A minibinder for the UPF0058 protein MJ1205

A single phenylalanine stands among the leucines and isoleucines of the site considered here, on the UPF0058 protein MJ1205 from Methanococcales. The site is mainly helical and hydrophobic, though it also includes tyrosines, serines and lysines.

Target sequence: MHKDELIQLHQLLIYLRKYIEKKYNCDNNEFKEYDELNIYPHHIHRTKAEHIYTIFLLSSIIAKILSDNGKIPRSVSNLLRVSGEKIKKEIQRKRCKIKNTNT

Starting design, a minibinder of 93 residues: NDFENLSEEEVEEMLKDAMKELEEAKKKLKKAAKSGKVSPEEARRIENQYNRVVNSLENELKGAKDPEDRKLIAIFLVVIIILMTPPINLLIS

In silico complex, binder last:
Amino acid sequence: MHKDELIQLHQLLIYLRKYIEKKYNCDNNEFKEYDELNIYPHHIHRTKAEHIYTIFLLSSIIAKILSDNGKIPRSVSNLLRVSGEKIKKEIQRKRCKIKNTNT
Amino acid sequence: NDFENLSEEEVEEMLKDAMKELEEAKKKLKKAAKSGKVSPEEARRIENQYNRVVNSLENELKGAKDPEDRKLIAIFLVVIIILMTPPINLLIS
């Protein structure tokens, strides 16, 4: 999947977030974990892996809200969270390798 | 592009493209399992987990009567199918 396609998907999730926040009168704290990453669709300098992780996280939050309102099964949110944590671990592993360039 | 402006036709095209990419990723996963790069058991577990979620969302879509709910579930189904590909590719690499 190309980075441009990931950015478009990330933007779609932002539109979905806005729709969900309006429809269910969401507390601003629901998205705090996502907003604290400070990774948004227009940050084209961020890596594919960083965008993928933020997409998993944002989608898991939206899925949780939908599940709380009886629209989709809870298992959807759980899978997205678990999958996102795998991506996060790989990002951390790669950063560790870069820091060990000093031999 | 605003969520409210997406047509069902646009969503169907997005879904078709996402399914194509998912099938390609599944083929790569099967090859990796046969070559011993990935455990066949782990490959099957991942595929079953994602297939269960996709089937669940398809059932919710079939049962939804409200047009806004159908559009919302369909978009999220597209999102889930697209998001199945990165974990599969990561496991292979």

Every structure and every effect on binding described here is predicted by computation, and none is measured.

The binder's third helix makes most of the starting contacts. Its L72, F76, I80 and L83 lie along the target's hydrophobic surface, with L83 against the phenylalanine, F56, while its D69 forms salt bridges to target K23 and K71. The second helix and the N-terminal loop add contacts of their own. Each trial makes one replacement in the reference, the best design so far.

Trial 1. D2P alters the binder's N-terminal loop, where the aspartate only grazes target Y15. The replacement is predicted to be severely damaging, and the reference stands. The variant has no reliable modelled pose. So faint an original contact explains little, but proline restricts the backbone and may disturb neighbouring F3, which rests on target L16 and Y19.

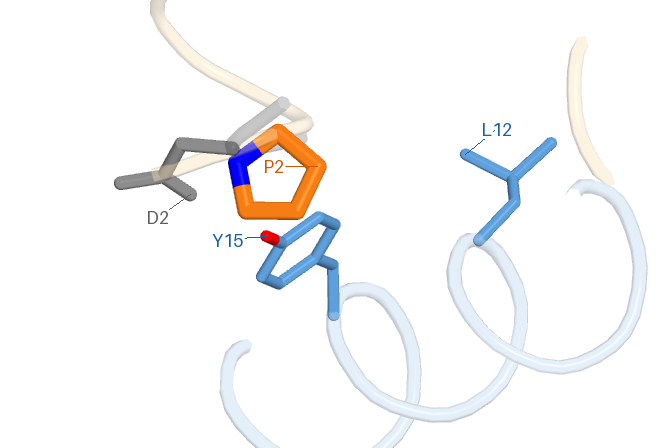
D2P near target L12 and Y15, with the variant laid onto the earlier design's pose, the old side chain gray, the new one orange and target residues blue. Each close-up shows one of several predicted models, with close polar atoms joined by dashes; the text counts only contacts that most of the models share.

Trial 2. In the third helix, I80F replaces an isoleucine that lies against target V76 and L80. The variant scores below the reference and is dropped. Phenylalanine meets the same residues, but contacts shift around it: binder Y50 loses its hydrogen bond to target S83, and the second helix gains contacts with target K71 and P73. The larger ring probably changes how the helices sit together.

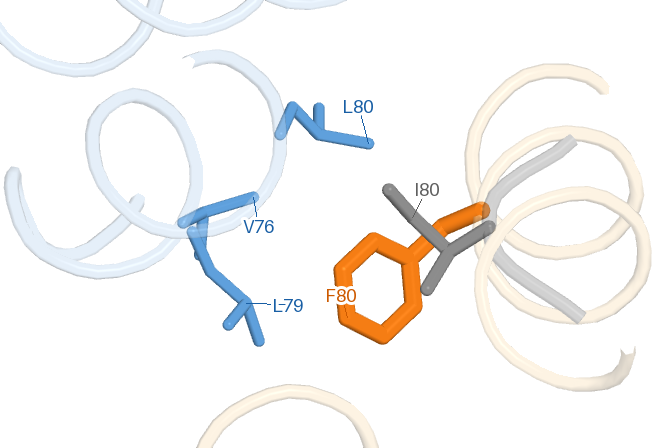
I80F with target V76, L79 and L80.

Trial 3. E4H changes a loop glutamate that is in marginal contact with target Y19. The result is a far poorer predicted binder, and glutamate stays. No dependable pose emerges for the histidine variant, and the slight contact at stake does not account for so large an effect.

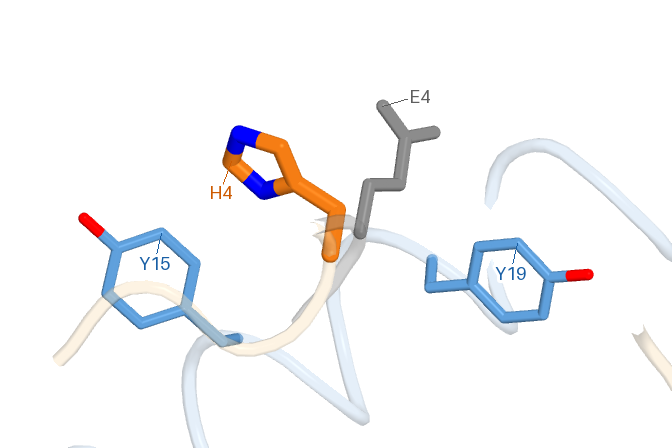
E4H beside target Y15 and Y19.

Trial 4. E60S shortens a second-helix side chain that brushes target K71 and P73. It is predicted to be tolerated, without a gain that would change the reference. Serine lightly touches the same residues and target I72. Despite the nearby lysine, the glutamate's charge appears to contribute little.

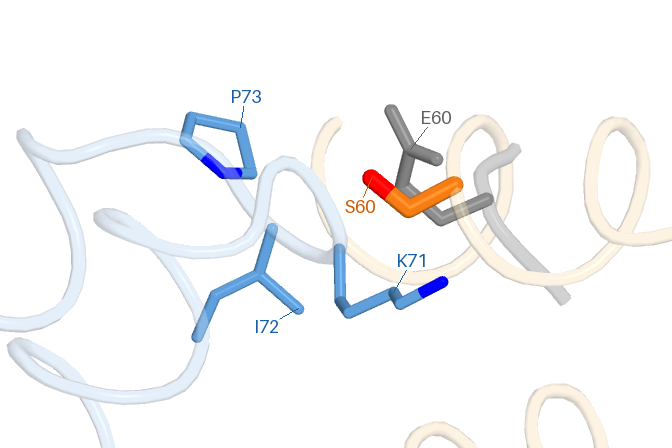
E60S next to target K71, I72 and P73.

Trial 5. P86I replaces a third-helix proline that rests on target I52. This is predicted to be advantageous, and the variant becomes the reference. Isoleucine keeps the contact with I52 and also reaches target M1 and F56. Its branched side chain probably covers this hydrophobic patch more fully, and it restores a backbone NH to the helix. The gain comes despite the loss of the hydrogen bond from binder Y50 to target S83.

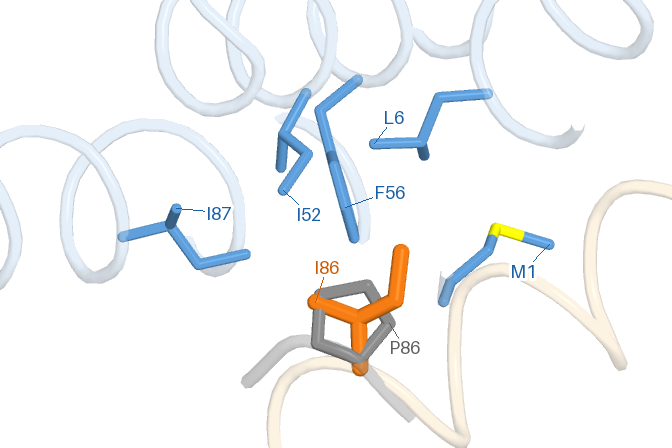
P86I among target M1, L6, I52, F56 and I87.

Trial 6. Farther along the same helix, L90N exchanges a leucine that leans on target I87. The variant is a poorer predicted binder and is set aside. Asparagine makes no lasting contact with the target. Although close to leucine in size, its polar amide is presumably a poor partner for the isoleucine's hydrocarbon surface.

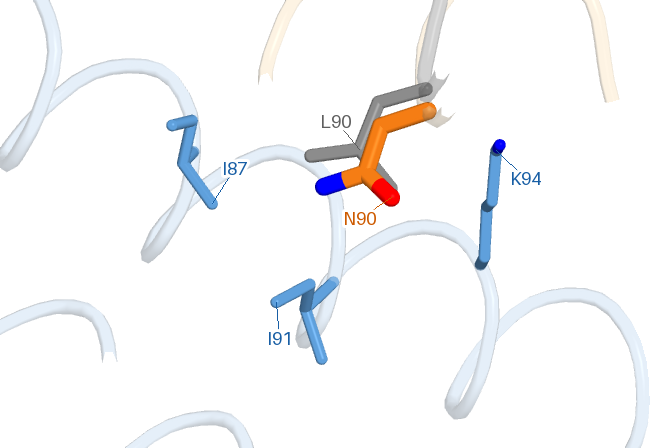
L90N with target I87, I91 and K94.

Trial 7. I86M returns to the binder isoleucine that contacts target M1, I52 and F56. Methionine scores below it, so I86 remains. The new side chain keeps M1 and F56 but trades I52 for target I87, and binder F3 loses its contacts with target L16 and Y19. Hydrophobicity alone seems insufficient here: a compact, branched shape may fit better than a long, flexible one.

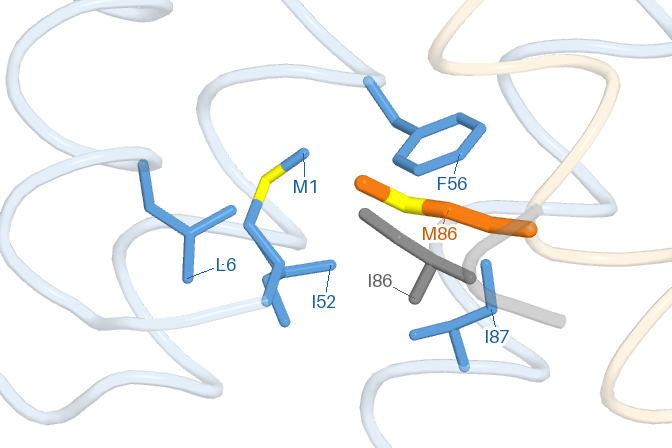
I86M among target M1, L6, I52, F56 and I87.

Trial 8. M14I falls in the binder's first helix, at a methionine that just reaches target L12. The replacement is predicted to be neutral and is not adopted. Isoleucine has no persistent target contact, which suggests that the original touch matters little.

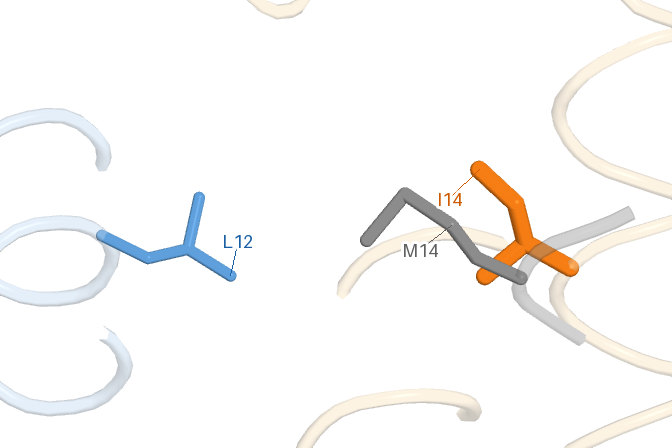
M14I near target L12.

Trial 9. E4M replaces the binder's loop glutamate, which has no stable target contact in the current reference. The variant scores above the reference and takes its place, carrying I86 with it. Methionine lies against target Y19; elsewhere, binder E60 gains contact with target P73 and binder V79 loses target L13. A flexible, nonpolar chain can plausibly settle on the tyrosine ring in a way that neither glutamate nor the shorter, more polar histidine can.

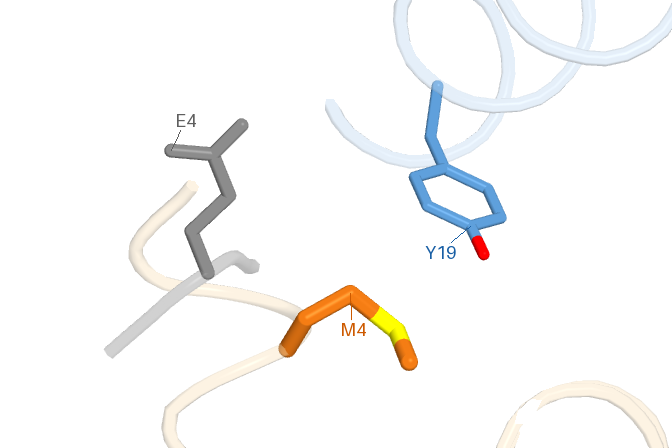
E4M beside target Y19.

Trial 10. Y50G removes a second-helix side chain that lies on target L79. The change is predicted to be tolerated, and the reference keeps its tyrosine. Glycine makes no regular contact, while binder V53 and E60 pick up target V76 and I72, respectively. These adjustments may compensate, or the ring may simply add little in spite of its size.

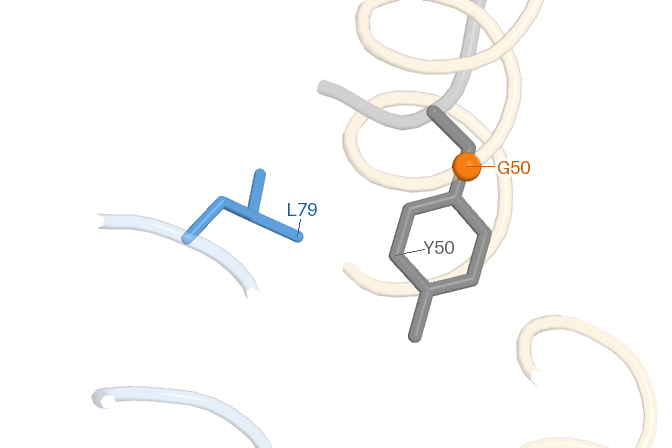
Y50G with target L79.

Trial 11. L72D replaces a third-helix leucine nestled against target Y19, I20 and L66. The variant scores far below the reference and is discarded. Its position on the target cannot be modelled with confidence. The likely cause is that a carboxylate must give up water to enter this nonpolar recess, while also forfeiting the leucine's close fit.

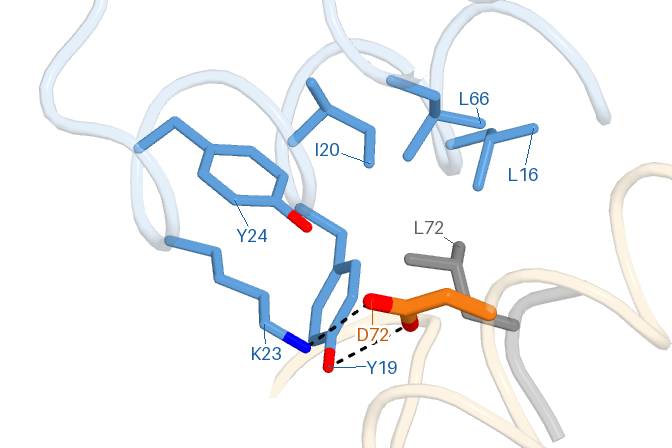
L72D amid target L16, Y19, I20, K23, Y24 and L66.

Trial 12. In the second helix, Q49L exchanges a glutamine that rests against target L79. The predicted damage is large, and glutamine is retained. Leucine makes only glancing contact with L79, although the two might seem natural partners. It may lack the reach or polar tip that suits this position, but the contacts do not explain the size of the loss.

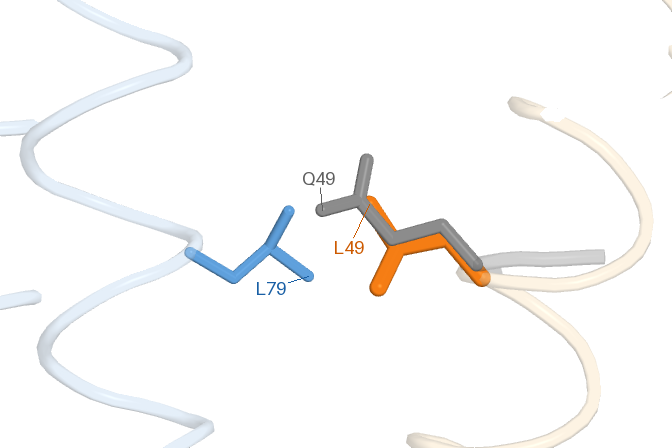
Q49L next to target L79.

Trial 13. P87S replaces a third-helix proline lying against target F56 and I87. The variant is a better predicted binder and becomes the reference, with M4 and I86 retained. Serine only skims target F56 and S83. Binder I75 gains contact with target L16, and binder I86 meets target M1 while losing F56. Since the new side chain touches less, the benefit may come from relieving the strain that proline puts on a helix.

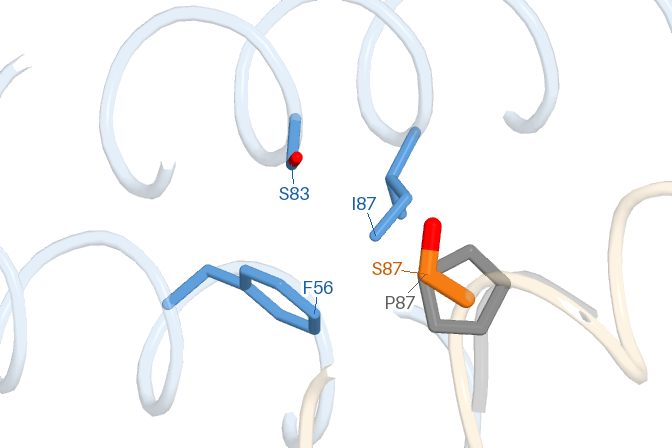
P87S with target F56, S83 and I87.

Trial 14. F3L changes the binder's loop phenylalanine, which sits on target L16 and Y19. The variant scores about level with the reference, which is unchanged. Leucine keeps L16 and contacts target L12 and Y15 in place of Y19. The patch appears to accept an aliphatic side chain as readily as an aromatic one.

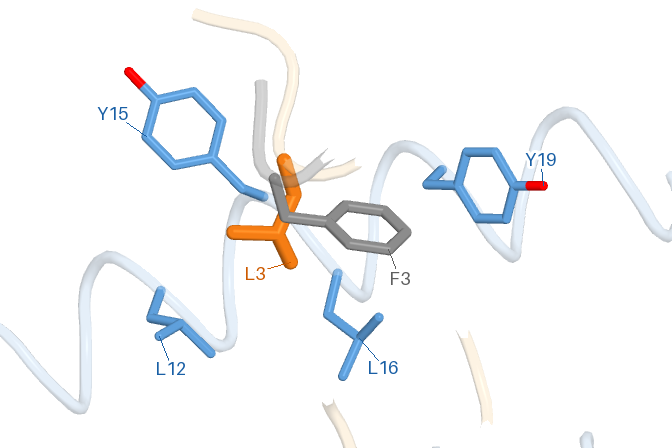
F3L among target L12, Y15, L16 and Y19.

Trial 15. E60S is tried on the present reference, where the binder's glutamate rests against target P73. It is again predicted to be tolerated and is not carried forward. Serine contacts target I72 instead. The same result in two backgrounds strengthens the inference that this position needs neither length nor charge.

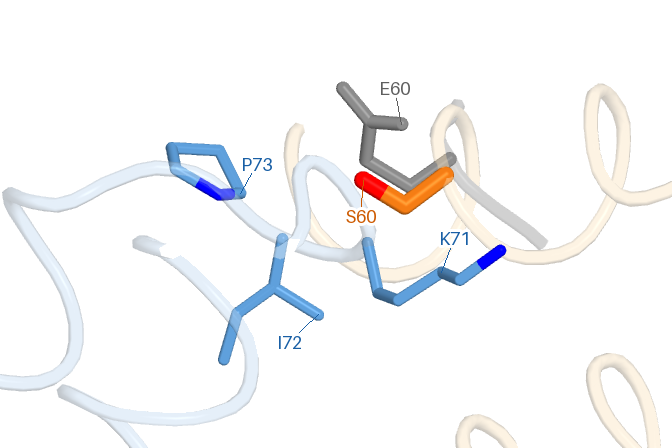
E60S beside target K71, I72 and P73.

Trial 16. L90I moves the branch point of the binder side chain that contacts target I87. Predicted binding is essentially unchanged, so leucine stays. Isoleucine preserves that contact and adds target I52. Taken with the asparagine result, this suggests that nonpolar character matters more than exact shape at this position.

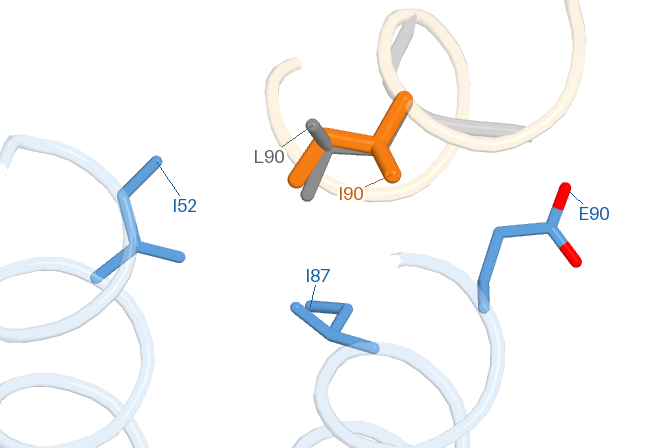
L90I with target I52, I87 and E90.

Trial 17. Q49E puts a negative charge on the binder side chain that meets target L79. This replacement is predicted to be tolerated, and the reference holds. Glutamate keeps the contact that leucine largely loses. It shares glutamine's length and polar end, so the position may favor those features whatever the charge.

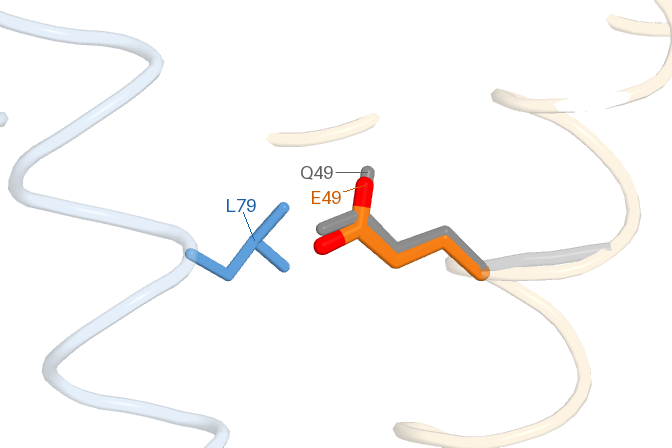
Q49E next to target L79.

Trial 18. V53A trims a second-helix valine that also touches target L79. The variant scores much the same as the reference and is not taken up. Alanine scarcely reaches L79, and binder L83 loses contact with target I55. As with Y50G, reducing one side chain's cover of L79 seems to cost little.

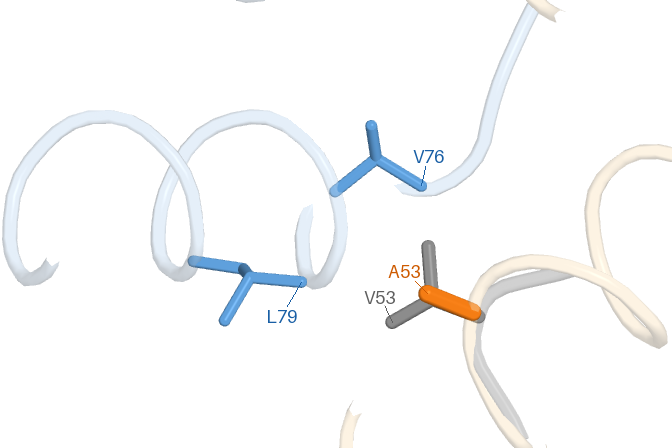
V53A near target V76 and L79.

The best design overall is the reference established in trial 13. It carries E4M, P86I and P87S, scores far above the starting design and has a confidently predicted interface.

Final design: NDFMNLSEEEVEEMLKDAMKELEEAKKKLKKAAKSGKVSPEEARRIENQYNRVVNSLENELKGAKDPEDRKLIAIFLVVIIILMTISINLLIS

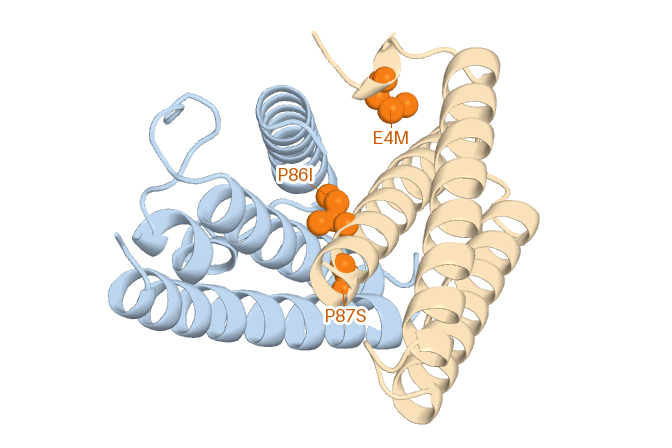
The whole final complex, with the target pale blue, the binder pale orange and the side chains that differ from the start shown as orange spheres.

On this target, the predictions favor a helix that presents well-fitted hydrophobic side chains along the site. They prefer leucine to aspartate at binder position 72, against target Y19 and L66, and isoleucine to phenylalanine at 80, against target V76 and L80. At binder position 86, by target M1 and I52, isoleucine does better than proline or methionine. Serine is preferred to proline at 87, and either leucine or isoleucine serves at 90. Binder F76 and L83, the salt bridges of D69 and the hydrogen bond from E68 to target Y19 also belong to the modelled interface, but no trial tests them.

In the binder's N-terminal loop, the predictions favor methionine at 4, against target Y19, and accept phenylalanine or leucine at 3. The second helix is mostly permissive, taking smaller residues individually at 50, 53 and 60, but position 49 does best with glutamine or glutamate. The largest predicted penalties, and the choices most worth avoiding in the binder, are proline at 2, histidine at 4, leucine at 49 and a negative charge in the hydrophobic contact at 72.